# Minibinder mutations against TsaE

The target is the tRNA threonylcarbamoyladenosine biosynthesis protein TsaE from Eubacteriales.

Target sequence: MRTHSPNETRELAKRLAKELRGGDVLLLWGDLGAGKSEFTRGLAQGLGVTATVTSPSFTILNVYDDGRIPLYHFDWYRLNSVEELYEMGMEEFLGGDGVAVVEWPSQCPEAIPETHLDIRLTPVDETTRDVTITPMGGFREISLEEEQ

Starting binder: MSKEEIVKIFAKILEKEFIKFRKGPTAILKEKYHRLSGKGIVYFLFIFEVSLPDGRIVTIKQYFRVPFDEIFKEVEKNQ

Co-folded model of the target and the binder:
């Protein structure tokens, strides 16, 4: 799939959010500036989260529970090991009662559940992104075709 | 000044930056926790209540990971 603006990236994520269920784990792949934050904001909007979704410095997990399903927004950029996640008791948010969205998943590959959805954002140009959504480890197939 | 005192000063700095960053609906910090690890890392948990325009009050939990060296540098800047 291809998006041509931050708004289109958010709208794609909003459509995906309608298909999500408690326990789903989404991995966001892409470099800095690939659009991960815009995608996450779109997911949050589609889940009905009304609080501003942000990732301030030093944040590793934000928990939002005002939408249809709890949203667990992880940013693993600063983590050095999976032990840090376990010491904080955070593994329960991966496959629990909410939707987990994980930025920088390569920082803690051991914590990734076998069943998850891969979301890859690849810049094509300044405003255009290729977005690939791939079910992994028996994750259900997701259809994001427009309803018109 | 002890490590714990330094961490508590940083927690106030972090709280102020986070509240300033969230200029939208009113957010009130209700609970804050921290834990020093044996590896020179400090973990924080902040629990905010956010008042929404429709009158609902919702909870946001934020977890932070900060190396003590970074905490010390920030506290020195804000003497």
């Amino acid at each position: 799939m291809r998006t041509h603006s931050p708004n289109e990236t958010r709208e794609l994520a909003k459509r995906l959010a309608k298909e999500l269920r408690g326990g789903d784990v989404l991995l966001l792949w892409g470099d800095l500036g690939a659009g991960k934050s815009e995608f996450t904001r779109g997911l949050a909007q589609g889940l009905g989260v009304t609080a501003t979704v942000t990732s301030p410095s030093f944040t590793i997990l934000n928990v939002y529970d005002d939408g249809r399903i709890p949203l667990y927004h992880f940013d693993w950029y600063r983590l050095n090991s999976v032990e840090e996640l376990y010491e904080m008791g955070m593994e329960e948010f991966l496959g629990g009662d909410g939707v987990a969205v994980v930025e920088w998943p390569s920082q803690c590959p051991e914590a990734i559940p076998e069943t998850h959805l891969d979301i890859r954002l690849t810049p094509v140009d300044e405003t255009t992104r290729d977005v690939t959504i791939t079910p992994m480890g028996g994750f259900r197939e997701i259809s994001l075709e427009e309803e018109q | 000044m002890s490590k714990e005192e330094i961490v508590k000063i940083f927690a106030k700095i972090l709280e102020k930056e986070f509240i300033k960053f969230r200029k939208g609906p009113t957010a009130i910090l209700k609970e804050k926790y921290h834990r020093l690890s044996g590896k020179g890392i400090v973990y924080f948990l902040f629990i905010f209540e956010v008042s929404l325009p429709d009158g609902r009050i919702v909870t946001i939990k934020q977890y932070f990971r900060v190396p003590f060296d970074e905490i010390f540098k920030e506290v020195e800047k804000n003497q």

All structures and outcomes here are computed predictions, and no binding has been measured.

Round 1. The first entry is Phe21Ile + Lys39Leu + Gln62Leu + Glu70Gly. Predicted verdict: an impaired binder relative to the reference, meaning the best design so far, here the starting one. In the binder's first helix, Ile21 still meets target Pro56 but no longer reaches Thr54. On the third strand, Leu62 cannot make glutamine's hydrogen bond to target Asn62, while Gly70 in the second helix forfeits a salt bridge to target Arg78. Any of these losses could contribute.

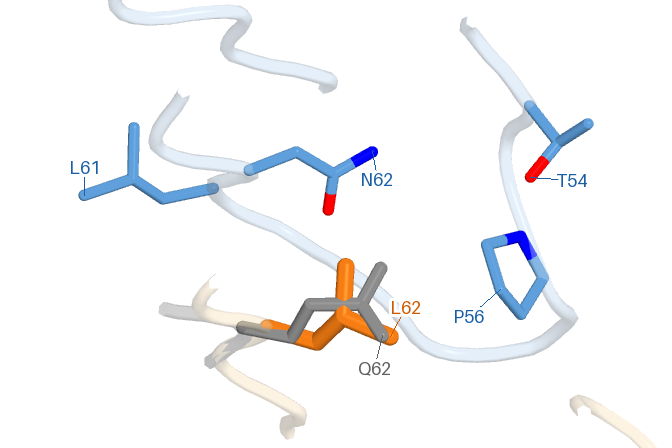
Gln62Leu near target Pro56, Leu61 and Asn62, with the old side chain gray, the new one orange and target residues blue. Each close-up shows one of several predicted models, with close polar atoms joined by dashes; the text goes by what most predictions agree on, which may be fewer bonds.

Round 2. The predicted effect of Ile41Tyr + Lys61Arg + Tyr63Val + Arg65Lys on binding is negative. Binder positions 61, 63 and 65 lie on the third strand, which pairs with the target through backbone hydrogen bonds. These survive, but the smaller Val63 stops packing against target Ile60, and Lys65 keeps the salt bridge to target Glu84 while losing packing with Arg78 and Leu79. Thinner side-chain coverage may explain the decline.

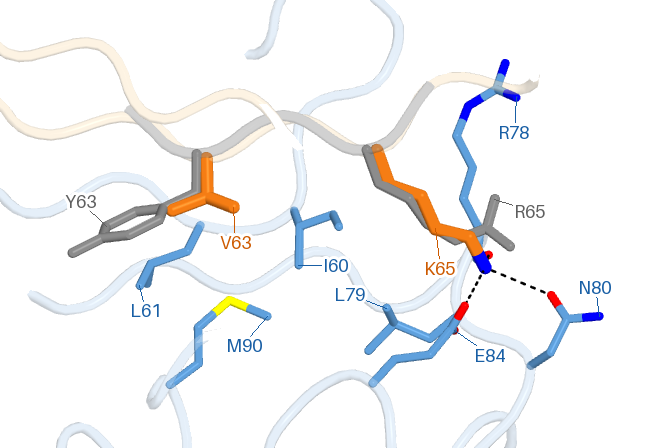
Arg65Lys and Tyr63Val with target Ile60, Leu61, Arg78, Glu84 and Met90.

Round 3. Once Phe18Leu + Arg35Pro + Ile60Glu + Gln62Phe is introduced, the modelled interaction weakens. Binder Leu18 only grazes target Pro56, where the phenylalanine ring had rested. Glu60 loses contact with target Ala51, and Phe62 gives up the hydrogen bond to target Asn62. Pro35 also puts a poor strand former into the binder's first strand, so several causes are plausible.

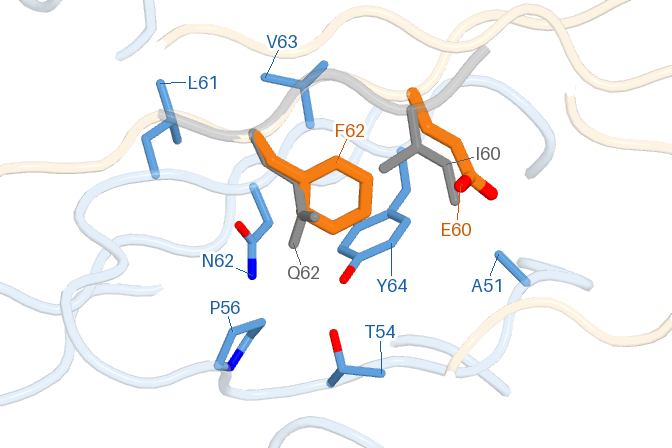
Gln62Phe and Ile60Glu with target Ala51, Asn62 and Tyr64.

Round 4. Swapping in Gln62Arg + Phe64Val + Arg65Tyr is predicted to leave a much weaker binder. In the reference, these third-strand residues hydrogen-bond to target Asn62, cover Phe58 and Thr59, and form the salt bridge to Glu84, respectively. The variant cannot be placed reliably on the target, so its new contacts are unknown.

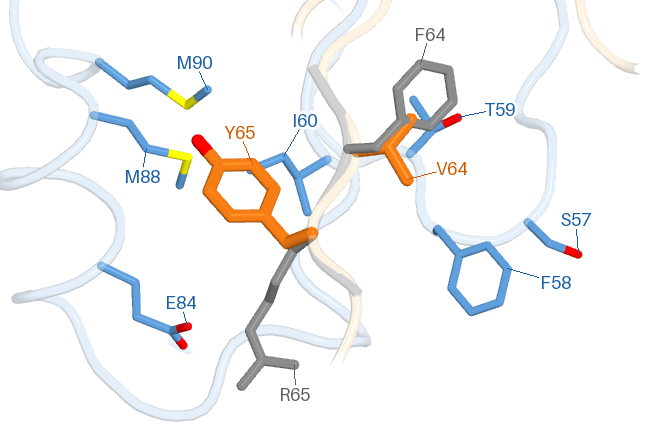
Arg65Tyr and Phe64Val, laid onto the reference's pose, with target Phe58, Thr59, Ile60 and Glu84.

Round 5. Compared with the reference, Phe21Gln + Gln62Leu + Tyr63Gln is predicted to bind far worse. Again no dependable complex emerges. Binder Phe21 had covered target Thr54 and Pro56, and Tyr63 had lain against target Ile60, Leu61 and Met90. Polar glutamines probably suit these largely nonpolar surfaces poorly, although the loss of the binder's Gln62 could matter as much.

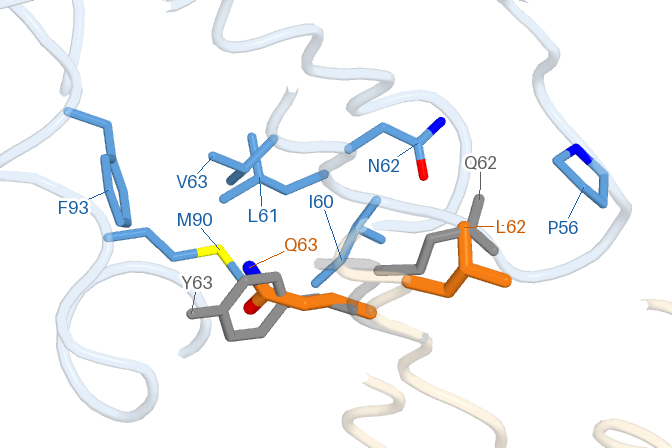
Tyr63Gln and Gln62Leu, laid onto the reference's pose, with target Ile60, Leu61, Asn62 and Met90.

Round 6. The binder is changed by Arg22Tyr + Arg35Ser + Tyr43His + Arg56Val, and a large impairment is predicted. The reference's Arg22 and Arg56 hydrogen-bond to the target backbone at Thr52 and Asp66. Its Tyr43, on the second strand, bonds to target Glu84 and packs against Met88. Histidine offers less nonpolar surface there, but the variant's placement is too uncertain to identify a cause.

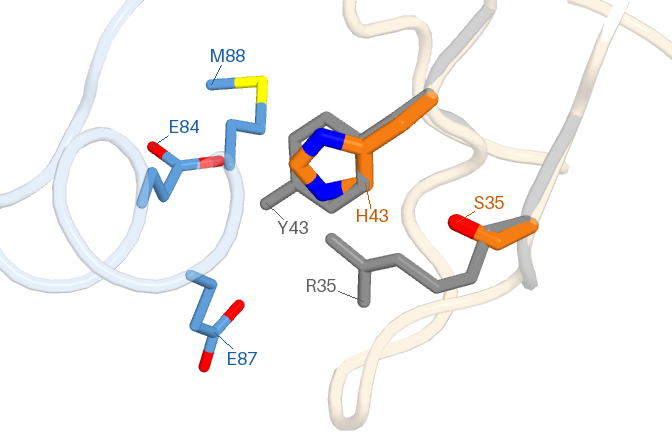
Tyr43His and Arg35Ser, laid onto the reference's pose, with target Glu84, Glu87 and Met88.

Round 7. The next entry is Ile13Val + Gly38Glu + Arg56Lys + Lys61Arg. Predicted verdict: a roughly equivalent binder, so the reference stands. Binder positions 13 and 38 make no lasting contact with the target in either form. Arg61 retains lysine's backbone pairing and packing with target Val63. Lys56 drops the hydrogen bond to target Asp66, which suggests that this bond is dispensable.

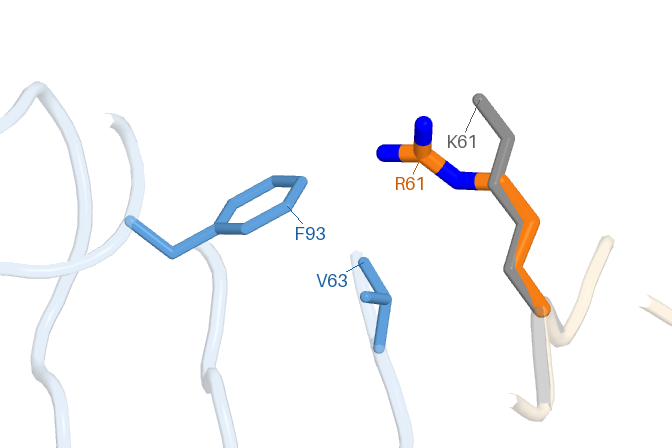
Lys61Arg with target Val63 and Phe93.

Round 8. The predicted effect of Leu14Val + Arg56Phe + Ile60Pro + Phe64Leu is about neutral, and the reference is kept. Binder Leu64 covers target Phe58 and Thr59 as phenylalanine did, so a ring seems unnecessary here. Pro60 loses packing with target Ala51 and Tyr64, and several first-helix contacts disappear. New hydrogen bonds from binder Thr59 to target Asp65 may compensate.

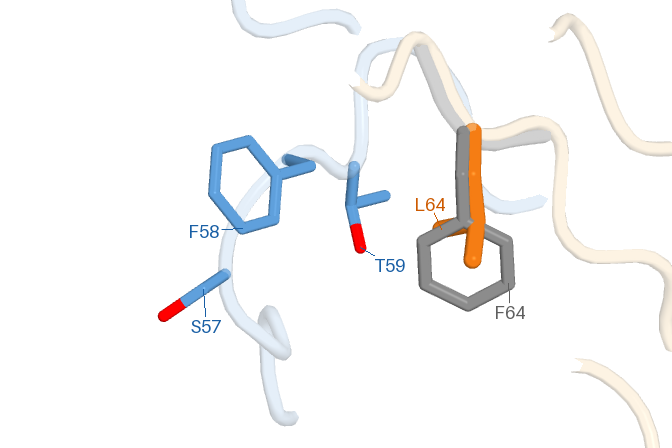
Phe64Leu with target Ser57, Phe58 and Thr59.

Round 9. Once Lys39Met + Ile41Gln + Ile60Glu + Arg65Ser is introduced, the modelled interaction persists essentially unaltered, and the reference stays. Binder Ser65 loses the salt bridge to target Glu84 but preserves the backbone bond with Phe58. Glu60 sits near the like charge of target Asp66. Possibly offsetting these drawbacks, binder Met39 packs against target Glu83, and binder Tyr43 moves its hydrogen bond from target Glu84 to Glu87.

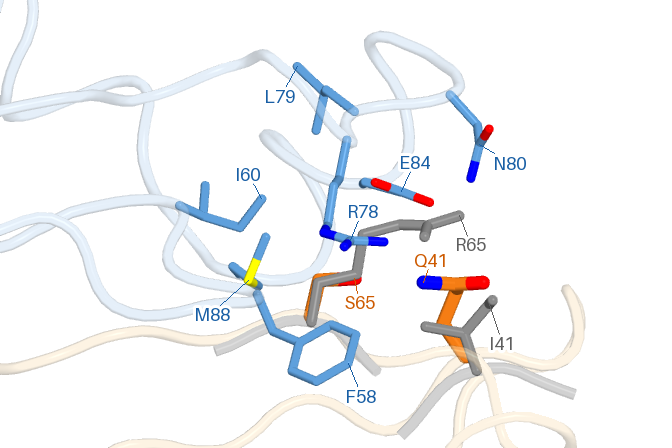
Arg65Ser and Ile41Gln with target Phe58, Ile60, Asn80 and Glu84.

Round 10. Swapping in Val66Ala is predicted to give a stronger binder, which becomes the reference. At the end of the binder's third strand, alanine still touches target Phe58. The contacts change elsewhere: binder Leu14 now packs against Phe58, binder Arg35 forms a salt bridge with target Glu87, and binder Arg22 bonds to target Asn62 instead of Thr52. Binder Gln62 loses its bond to Asn62. The smaller side chain may let the binder settle differently around the target's ring.

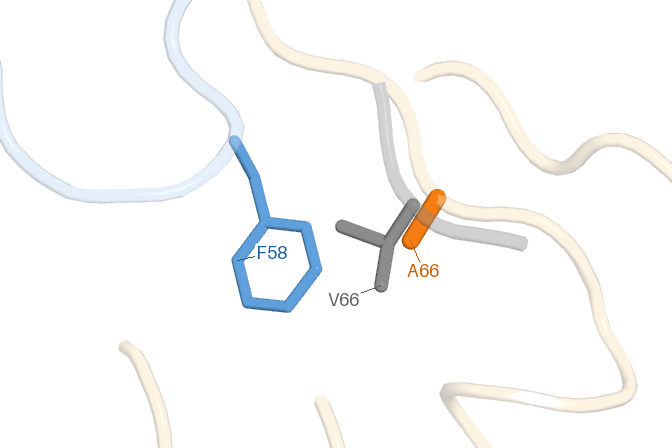
Val66Ala with target Phe58.

Round 11. Against the new reference, Phe18Arg + Tyr43Asn + Leu52Asn + Lys61Leu is predicted to bind far worse. Binder Leu61 keeps the contacts with target Val63, while Arg18 and Asn52 add hydrogen bonds to target Ser57 and Thr50. Asn43, however, scarcely reaches target Met88, whereas tyrosine had covered Glu84, Glu87 and Met88. That lost surface is a plausible cause, and the contacts gained by binder Leu14, Arg22 and Arg35 in round 10 also vanish.

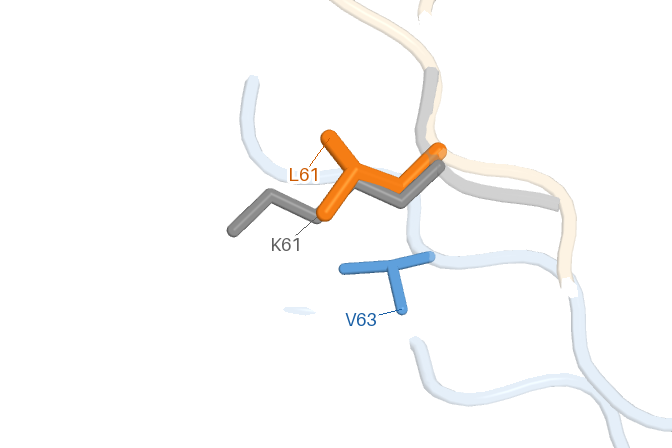
Lys61Leu with target Val63.

Round 12. The binder is changed by Gln62Phe alone, and a large predicted impairment follows. In this reference, binder Gln62 hydrogen-bonds to target Thr59. Phenylalanine packs against target Asn62 but has no polar group to make that bond, and the same three contacts from round 10 are lost. Since the variants carrying leucine or arginine here also fare worse, the site appears to prefer a neutral, polar side chain.

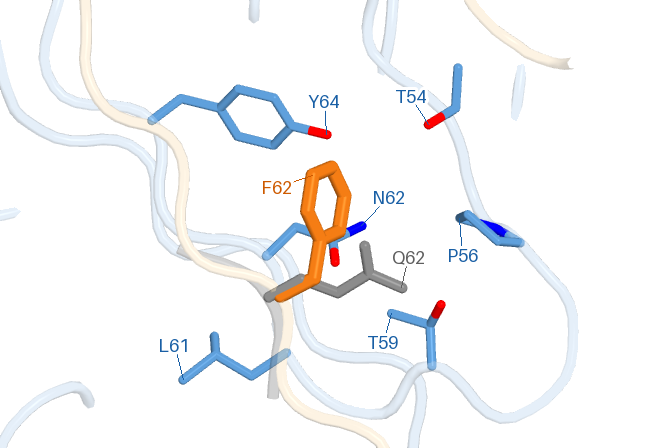
Gln62Phe with target Thr59, Leu61, Asn62 and Tyr64.

Round 13. The entry is Phe10Trp + Arg56Lys + Lys61Arg. Predicted verdict: an impaired binder. In the binder's first helix, Trp10 still packs against target Phe58, and Arg61 even adds a salt bridge to target Asp65. Yet binder Leu14 leaves Phe58, and Arg22 and Arg35 lose their target partners. The two lysine and arginine swaps are tolerated in round 7, so the bulkier tryptophan is a suspect, though it is not tested alone.

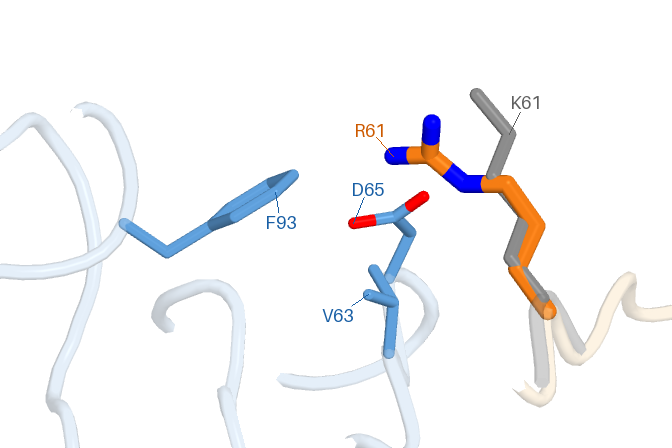
Lys61Arg with target Val63, Asp65 and Phe93.

Round 14. The predicted effect of Phe21Tyr + Arg22His + Tyr43Phe + Thr59Lys is positive, and all four are carried forward. Binder Tyr21 reaches target Thr54 as well as Pro56, and His22 rests against target Thr52. Phe43 still covers target Glu84, Glu87 and Met88, suggesting that the ring matters more than tyrosine's hydroxyl. Lys59 remains marginal to the interface, while binder Tyr63 gains packing with target Met88 and Phe93. Broader packing may underlie the gain, but no single mutation can be credited.

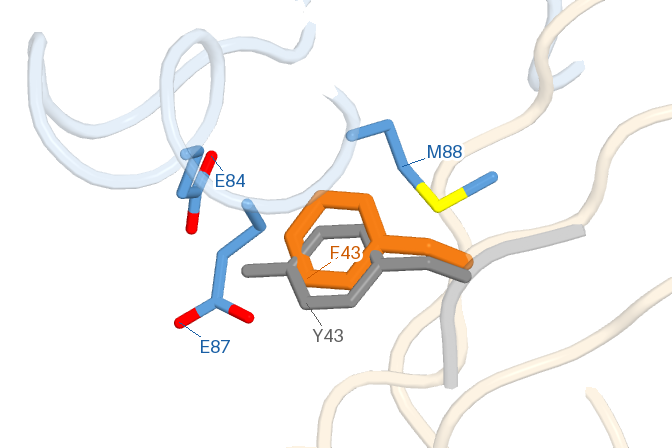
Tyr43Phe with target Glu84, Glu87 and Met88.

Round 15. Once Arg56Lys + Lys61Arg + Phe64Val is introduced, the modelled interaction strengthens, and this variant becomes the reference. Binder Lys56 gives up a hydrogen bond to target Thr50, while Arg61 forms the salt bridge to target Asp65. Val64, a good strand former, keeps contact with target Phe58 but releases Thr59. Binder Glu17 now packs against target Pro56 and hydrogen-bonds to Ser57. Each of these mutations also appears in a poorer variant, so the benefit seems to depend on context.

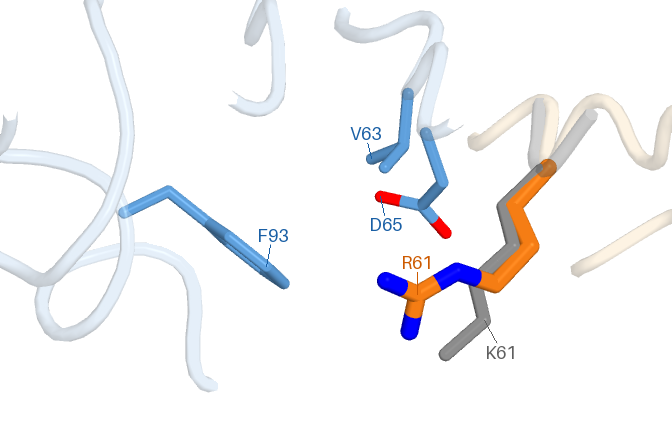
Lys61Arg with target Val63, Asp65 and Phe93.

Round 16. Swapping in Arg65Tyr is predicted to leave a weaker binder, so arginine stays. Binder Tyr65 packs against target Ile60, Glu84 and Met88, but loses the salt bridge to Glu84 and the backbone contacts with Phe58 and Arg78. Serine also lacks that salt bridge and is tolerated in round 9, so charge is probably not the whole explanation. The bulky ring may disrupt the pairing with Phe58, which serine preserves.

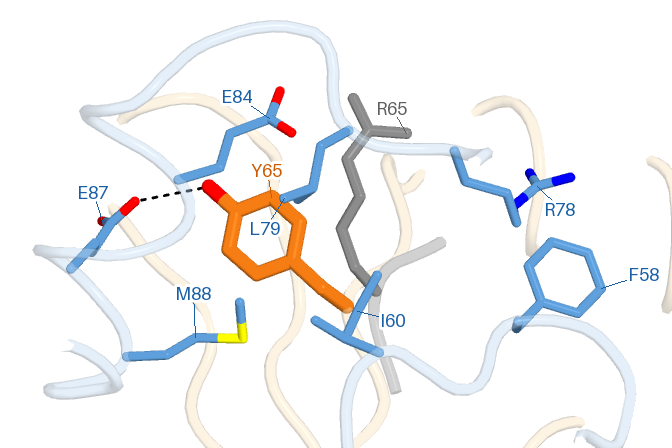
Arg65Tyr with target Phe58, Ile60, Arg78, Glu84 and Met88.

Round 17. Compared with the reference, Ile47Val is predicted to bind about equally well and is not adopted. This position on the binder's second strand makes no persistent target contact with either side chain, so removing one methyl group plausibly changes little.

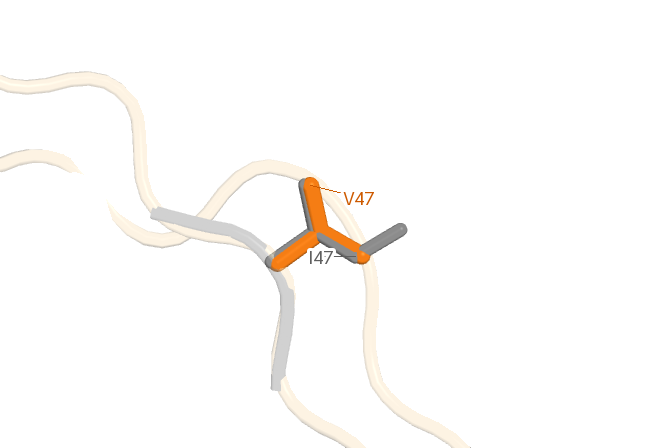
Ile47Val, with no target residue close enough to be drawn.

The best design is the one from round 15, carrying Phe21Tyr + Arg22His + Tyr43Phe + Arg56Lys + Thr59Lys + Lys61Arg + Phe64Val + Val66Ala. It is predicted to bind far better than the starting binder, with a confidently modelled interface.

Final binder: MSKEEIVKIFAKILEKEFIKYHKGPTAILKEKYHRLSGKGIVFFLFIFEVSLPDGKIVKIRQYVRAPFDEIFKEVEKNQ

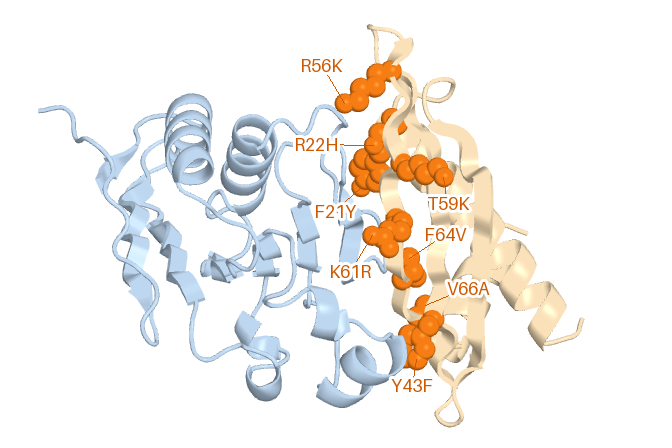
The whole final complex, with the target pale blue, the binder pale orange and side chains that differ from the start as orange spheres.

The predictions favor a binder strand whose positions 61, 63 and 65 pair with the target backbone from Phe58 to Val63. Along it, they favor arginine at 61 near target Asp65, glutamine at 62 beside target Thr59 and Asn62, tyrosine at 63 over target Leu61, Met88 and Met90, and arginine at 65 facing target Glu84. Around target Phe58, modest nonpolar side chains suit the binder, with alanine at 66 and valine at 64 alongside Phe10. Aromatic rings are favored at binder position 43, against target Met88, and at 21, over target Thr54 and Pro56.

The clearest things to avoid, on these predictions, are phenylalanine at binder position 62 and tyrosine at 65, each unfavorable on its own. Smaller or more polar replacements for the rings at 21, 43 and 63 also look risky, although that evidence comes only from combined mutations.